Researcher: The target is the mRNA interferase EndoA from Eubacteriales: MEMELKKYDIVIADFGEDEFAGEQAGVRPCVIIQNNTGNKHSCTTIVMALTTKIKKLRQPTHFLLIPGSDNGLRQESMVLGECIRQISKERIIGKIGSVENTDDRSEIKRVYNANFGED

The starting binder is a nanobody: QVQLVESGGGLVQAGGSLKVSCAASGRTSSIEIVAWFRQAPGKEREFVSGITRAGYITYADSVKGRFTISRDNTKNTVSLQMDSLKPEDTAVYYCAARERRTGSILNERLYNYWGQGTQVTVSS

Backbone model:
């Protein structure tokens, strides 16, 4: 059975073992940032990883996302704009919520743009 | 070996509430996900809700907002609080557990251990 994925969904994904230093690993929440045409038609999607290790709050690629009834998070989680990955949909264990708050969505876009945005 | 025993099923009027519980015994330390599935008469068994060892929760769209899954690690029990029940929620509810971390939480084929089921009947 295939779960429907949309941009801004919060999903739990298995990133595998920690084989290389600095890469995100293990089972963790992440936010879907791929457009919905891609989410509908591709076997892969694009995510930003979340971490409960709250560090470097002032780093421009970080956004502290607060648990809410919409997003399904259990605790405060840092959205890591520098941790963008293409993943197979088969890595996705389940959807736990979606970012519905427009301010939170704007912050997610900001941290993406902090990496790749205007020169 | 893991054994799962459901309890708490019964008959309730539409709009009412019911709580079902799943007690796990045996070698429970290897369990990564516990989930509830249900099967209505004449229908395929379907995912209802599941909880990972880390505590992340997934709900089927049809029950989201009405059902609440919870876990009590001291009693090795996973419960499903069912509110605002509808006749279409009538089914046998099965507790299932799996050791596998990966793969969709919805995929019943990945679940190693199953309870006997408990009947929930919602009358109009």
């Amino acid at each position: 059975m295939e779960m429907e994925l949309k941009k801004y969904d919060i999903v739990i994904a298995d990133f595998g073992e920690d084989e290389f230093a600095g890469e995100q690993a293990g089972v963790r929440p992440c936010v879907i940032i791929q457009n919905n045409t891609g989410n509908k038609h591709s076997c892969t999607t694009i995510v930003m990883a979340l971490t409960t290790k709250i560090k470097k709050l002032r780093q421009p690629t970080h956004f502290l996302l607060i648990p809410g009834s919409d997003n399904g998070l259990r605790q405060e989680s840092m959205v890591l704009g520098e941790c963008i990955r293409q993943i197979s949909k088969e890595r996705i264990i389940g959807k736990i919520g979606s970012v519905e708050n427009t301010d939170d969505r704007s912050e997610i876009k900001r941290v993406y743009n902090a990496n790749f945005g205007e020169d | 070996q893991v054994q799962l025993v459901e309890s708490g099923g019964g008959l309730v009027q539409a709009g009412g509430s019911l709580k079902v519980s799943c007690a796990a015994s045996g070698r429970t330390s290897s369990i990564e996900i516990v989930a509830w599935f249900r099967q209505a008469p004449g229908k395929e068994r379907e995912f209802v809700s599941g909880i990972t060892r880390a505590g992340y929760i997934t709900y089927a769209d049809s029950v989201k907002g009405r059902f609440t899954i919870s876990r009590d690690n001291t009693k090795n029990t996973v419960s499903l609080q069912m509110d605002s029940l509808k006749p279409e929620d009538t089914a046998v509810y099965y507790c299932a557990a799996r050791e596998r971390r990966t793969g969709s939480i919805l995929n019943e084929r990945l679940y190693n251990y199953w309870g006997q089921g408990t009947q929930v009947t919602v009358s109009s």

How does it sit?

Modeller: The structures and binding changes all come from computation, with nothing measured, and numbering is sequential along each chain. In CDR2, Y56 rests against the target's I12, P29 and I96, while T58 hydrogen-bonds to the K95 backbone. In CDR3, R101 forms a salt bridge with the target's D14 and touches V27, and T102 also meets D14. I105 lies against the target's I93, pairing backbone to backbone, and L106 reaches its M1.

Researcher: True or false: T58I strengthens binding to the target.

Modeller: True, predicted binding improves. Isoleucine gives up the hydrogen bond to K95 and settles against I93 and G94, so this strand probably suits a nonpolar neighbour. The binder's Y56 leaves I96, but its K64 and G103 gain hydrogen bonds to the backbones of I96 and E90. This mutant becomes the parent, the design that further mutations build on.

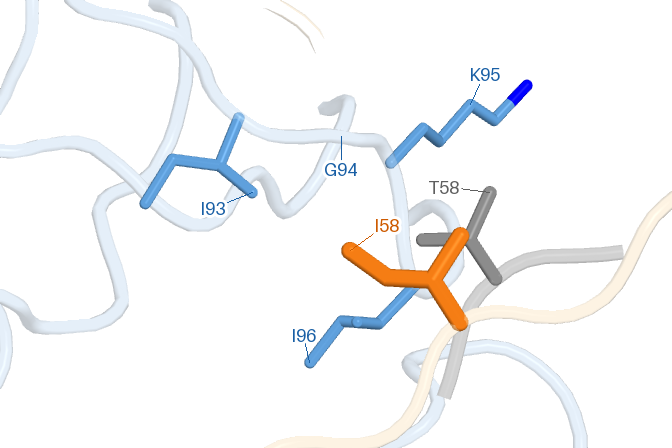
T58I beside the target's I93, G94, K95 and I96, with the old side chain gray, the new one orange and target residues blue. The close-ups each come from a single predicted structure, whose polar contacts are dashed; some don't hold up in repeat predictions, and the text doesn't count them.

Researcher: Is it true that S104N with L106M would leave binding unaffected?

Modeller: No, it is predicted to rise. In CDR3, serine only grazes the target, whereas asparagine contacts M3 and pairs its backbone with I92. L106 has no stable contact in the parent, but flexible methionine reaches M1. The binder's G55 also gains a backbone hydrogen bond to R74. Either mutation could be responsible, and both are kept.

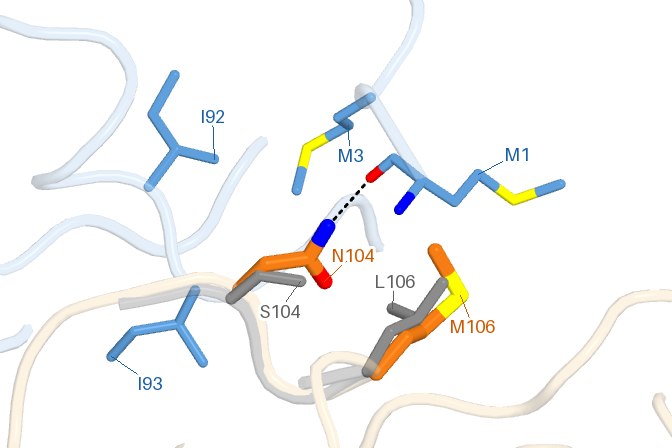
S104N and L106M with the target's M1, M3, I92 and I93.

Researcher: What's the verdict on T102I, G103F and I105L together?

Modeller: Unfavourable, with far weaker predicted binding and no reliable placement of the mutant. In the parent, these CDR3 residues hydrogen-bond to the target's backbone at E90, R91 and I93. Losing threonine's hydroxyl or adding bulk could disturb that fit, but no single mutation can be blamed.

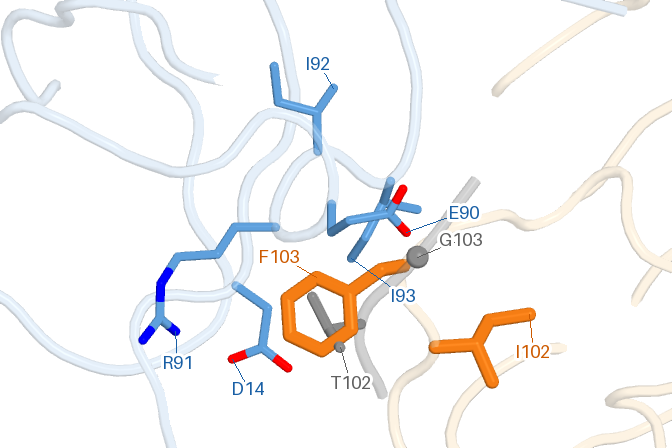
T102I and G103F with the target's D14 and E90 to I93.

Researcher: True or false: T102N with I105Y strengthens binding.

Modeller: False; predicted binding gets much weaker, and the binder's position becomes uncertain. The parent has T102 against D14 and the target's E90–R91 backbone, and I105 against I93. Both replacements are larger and may not fit there.

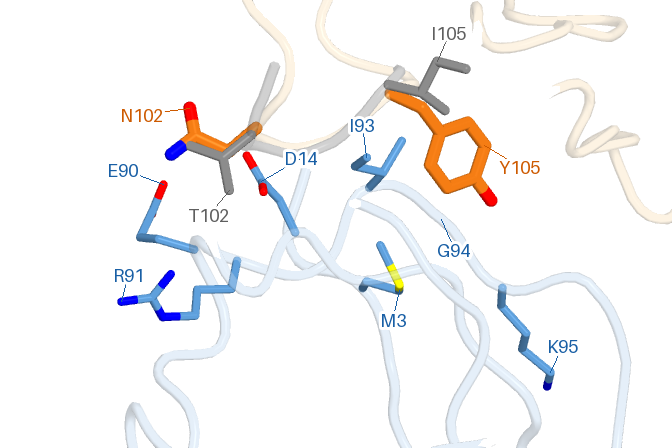
I105Y and T102N near the target's D14, E90, R91 and I93.

Researcher: Would I57T, I58N and G103W together leave binding unaffected?

Modeller: No, it is expected to drop steeply, with no dependable bound structure. I57 only brushes the target, I58 covers its G94, and G103 bonds to its E90. Making CDR2 more polar might undo the earlier gain at 58, though the tryptophan clouds that reading.

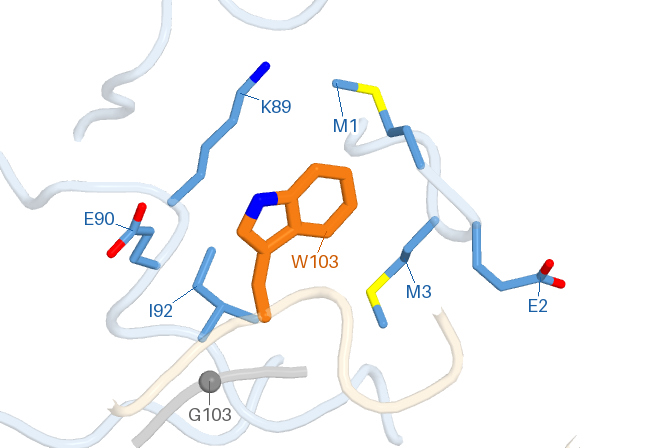
G103W near the target's M1, M3, E90 and I92.

Researcher: What's the verdict on E32R, in CDR1?

Modeller: Unfavourable, with weaker computed binding. Glutamate has no lasting contact, and arginine merely skims the target's E17, forming no salt bridge. The binder's R101 leans toward E17 and leaves V27, and G55 loses R74. The charge reversal seems to unsettle existing contacts for little return.

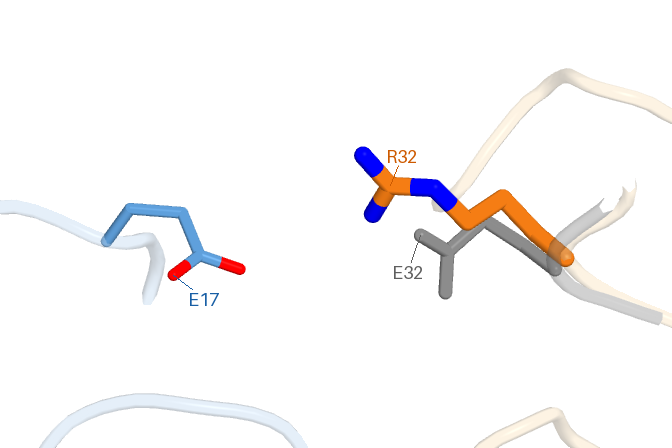
E32R beside the target's E17.

Researcher: True or false: N104F strengthens binding.

Modeller: False; modelled binding gets weaker. Phenylalanine touches the target's M1 as well as M3, but the backbone pairing with I92 disappears, as does G55's bond to R74. The extra nonpolar contact apparently cannot make up for them.

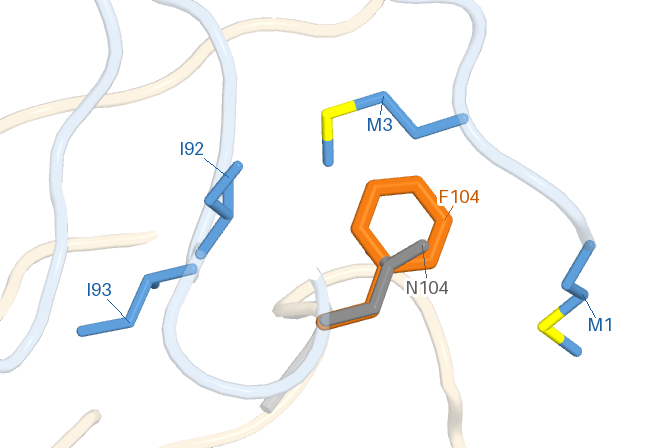
N104F with the target's M1, M3, I92 and I93.

Researcher: Is it true that R101T with G103Y would leave binding unaffected?

Modeller: No, predicted binding falls sharply, and no trustworthy arrangement emerges. The parent's R101 forms salt bridges with the target's D14 and E17, bonds to the G16 backbone and lies against V27. Short, neutral threonine cannot supply that reach or charge, although tyrosine at 103 may share the blame.

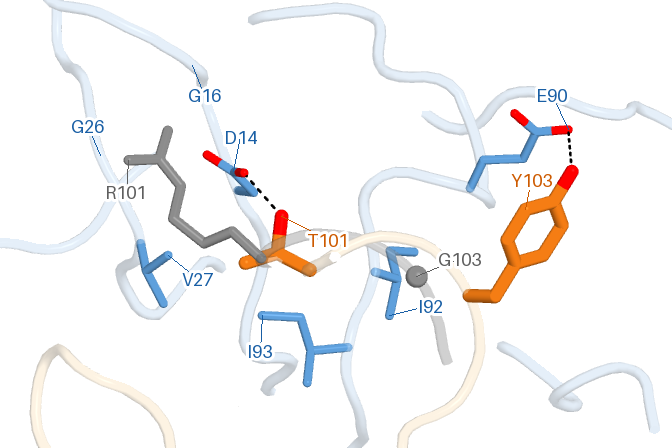
R101T and G103Y near the target's D14, G16, V27 and E90.

Researcher: What's the verdict on Y56I?

Modeller: Strongly unfavourable in the prediction. The parent's tyrosine spreads across the target's I12, V27, R28 and P29, while isoleucine retains only I12. Being hydrophobic is evidently not enough, and this patch of strands seems to need a broad ring.

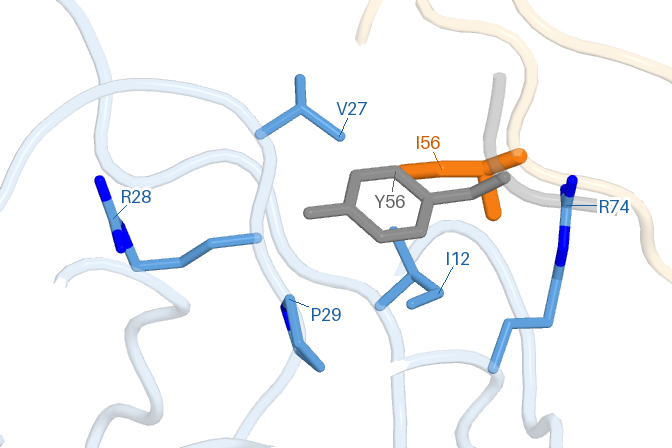
Y56I with the target's I12, V27, R28, P29 and R74.

Researcher: True or false: G103A strengthens binding.

Modeller: False; computed binding weakens. Alanine keeps glycine's backbone hydrogen bond to the target's E90, so the contacts don't explain the loss.

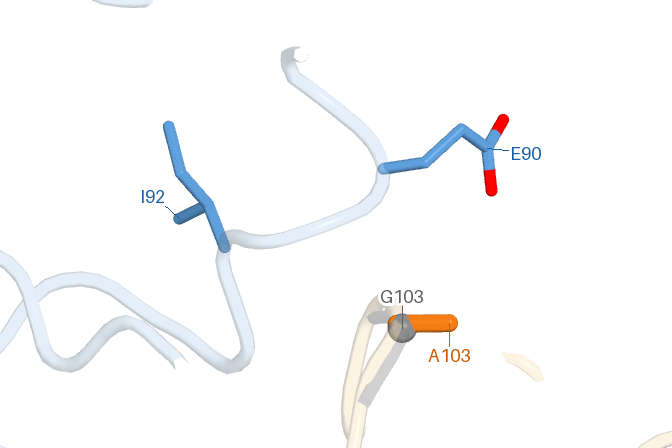
G103A beside the target's E90 and I92.

Researcher: Would G103I with N104W leave binding unaffected?

Modeller: No, it is predicted to drop a long way, leaving the binding mode unresolved. The parent's glycine and asparagine pair with the target's backbone at E90 and I92. Bulky neighbours may hinder that close approach, though their effects can't be separated.

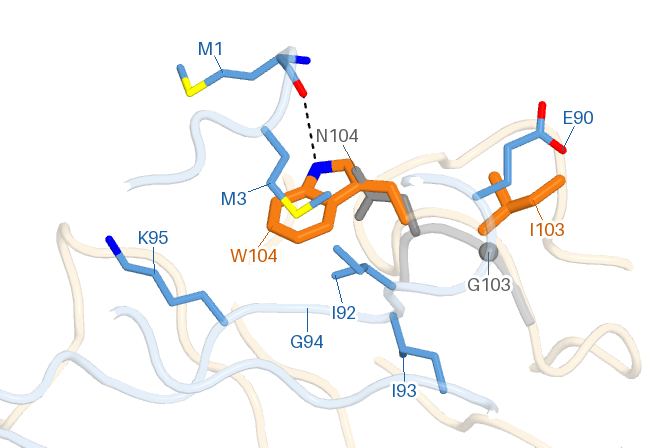
N104W and G103I near the target's M1, M3, E90 and I92.

Researcher: What's the verdict on A54E?

Modeller: Favourable: predicted binding improves. Alanine at this CDR2 position makes no consistent contact, while glutamate reaches the target's V27. No salt bridge appears, so length may matter more than charge. The gain comes despite losing G55's bond to R74, and this mutant is the new parent.

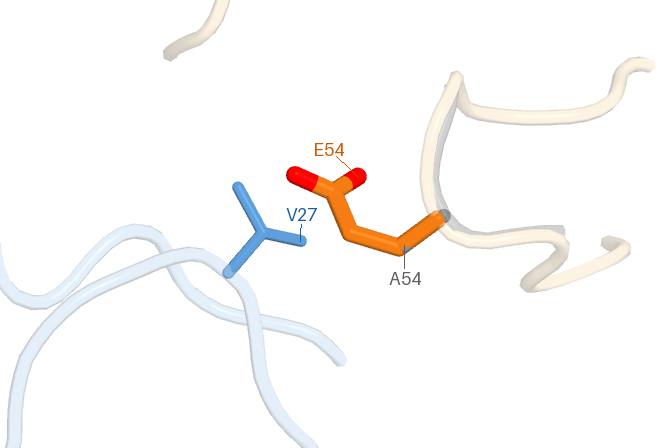
A54E beside the target's V27.

Researcher: True or false: T52Y with I105V strengthens binding.

Modeller: False; expected binding is far weaker, and the mutant can't be placed with any certainty. In the parent, T52 of CDR2 just skirts the target's I93, and I105 lies against it. Tyrosine could crowd that residue, or valine could cover it too little.

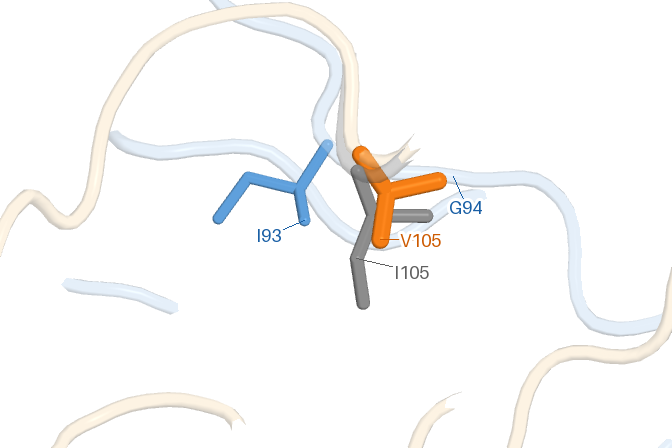
I105V with the target's I93 and G94.

Researcher: Is it true that G103E would leave binding unaffected?

Modeller: Yes, essentially unaffected in the prediction. Glutamate keeps the backbone bond to the target's E90 and adds contact with it, while the binder's R101 loses its bond to G16. Those changes may cancel. Since alanine fares worse, size alone can't explain this position. The parent keeps glycine.

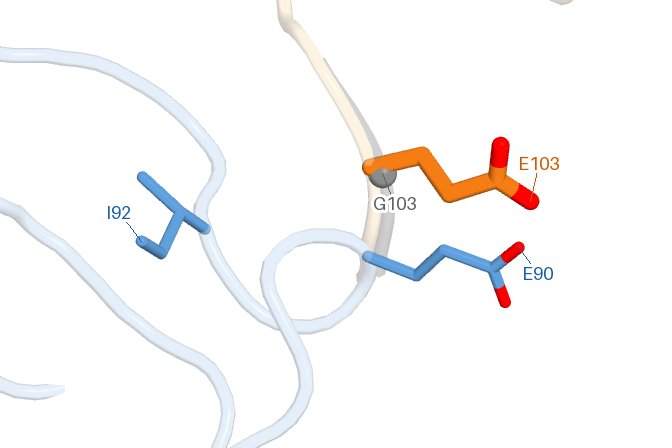
G103E beside the target's E90 and I92.

Researcher: What's the verdict on R53K, I57L and T102S together?

Modeller: Favourable, with stronger modelled binding. Position 53 stays clear of the target either way. Leucine at 57 lies against the target's R74, which isoleucine hardly reaches, and G55 regains its bond there. At 102, serine trades threonine's contact with D14 and bond to the E90 backbone for a hydrogen bond to D14, a natural partner for a hydroxyl. The credit can't be divided, and all three are carried forward.

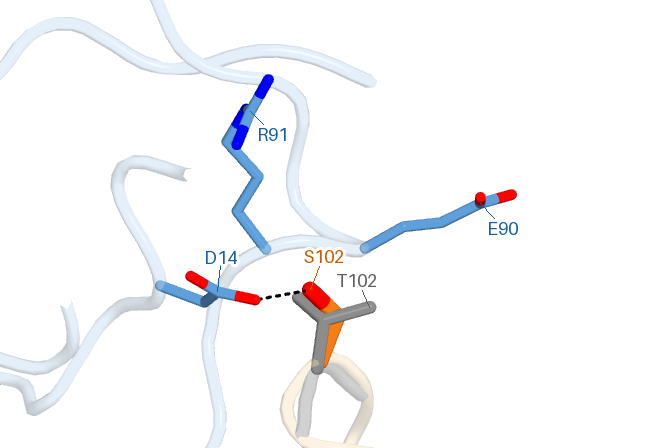
T102S with the target's D14, E90 and R91.

Researcher: True or false: Y56L, G103N and N104P together strengthen binding.

Modeller: False; predicted binding is much weaker, with no credible docked arrangement. Leucine removes the ring covering the target's I12 and V27 to P29. Proline lacks a backbone NH and could disrupt the pairing with I92, while asparagine alters the residue bonded to E90. Any of these might contribute.

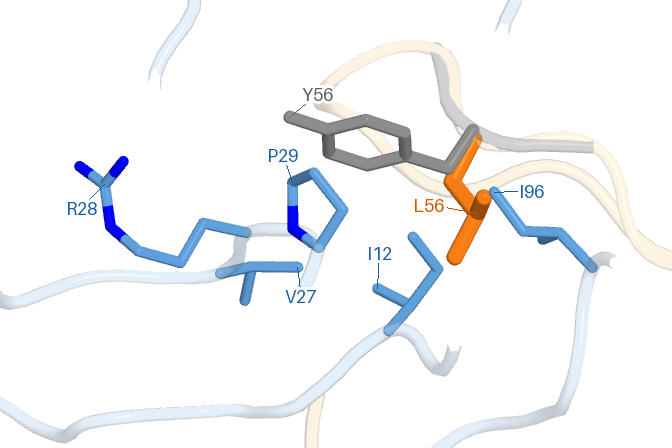
Y56L, laid onto the earlier design's pose, with the target's I12, V27, R28, P29 and I96.

Researcher: Would G103W alone leave binding unaffected?

Modeller: No, computed binding drops. Tryptophan preserves the backbone bond to the target's E90 and adds contact with it, much as glutamate does, so the contacts leave the decline unexplained. The milder loss suggests that tryptophan is only part of the trouble in the earlier mutant with I57T and I58N, though the parents differ.

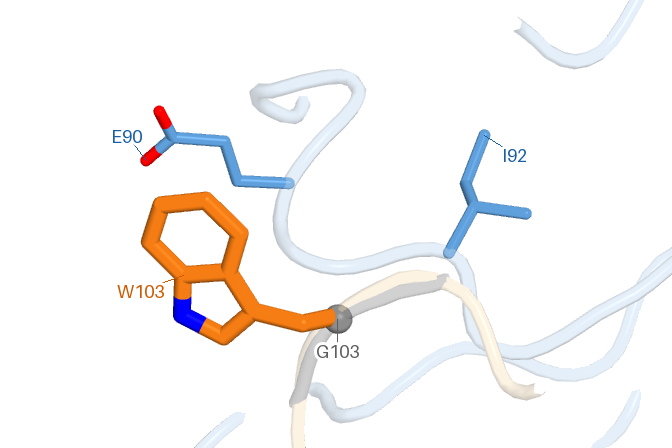
G103W beside the target's E90 and I92.

Researcher: Which design comes out best overall?

Modeller: The one carrying R53K, A54E, I57L, T58I, T102S, S104N and L106M. It is predicted to bind far better than the start, with a confidently modelled interface. Its sequence is: QVQLVESGGGLVQAGGSLKVSCAASGRTSSIEIVAWFRQAPGKEREFVSGITKEGYLIYADSVKGRFTISRDNTKNTVSLQMDSLKPEDTAVYYCAARERRSGNIMNERLYNYWGQGTQVTVSS

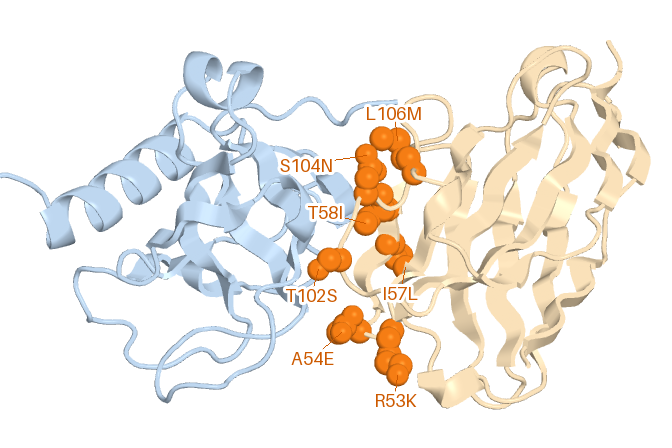
The final complex, with the target pale blue, the binder pale orange and side chains that differ from the start as orange spheres.

Researcher: So what does this target want from a binder?

Modeller: In CDR2, the predictions favour a broad aromatic at 56 over the target's I12 and V27 to P29, a nonpolar side chain at 58 against I93 and G94, and enough length at 54 to reach V27. In CDR3, they favour arginine at 101 for the acidic D14 and E17, and backbone pairing from G103, N104 and I105 to the target's E90, I92 and I93. Leucine at 57, a small hydroxyl at 102 and methionine at 106 also suit, though these residues, like N104 and I105, are supported largely by combined mutations, as is R101.

The predictions argue against isoleucine at 56, arginine at 32, phenylalanine at 104, and alanine or tryptophan at 103, where glutamate is tolerated. They also disfavour putting several bulkier residues into 102 to 105 at once, where the two backbones meet.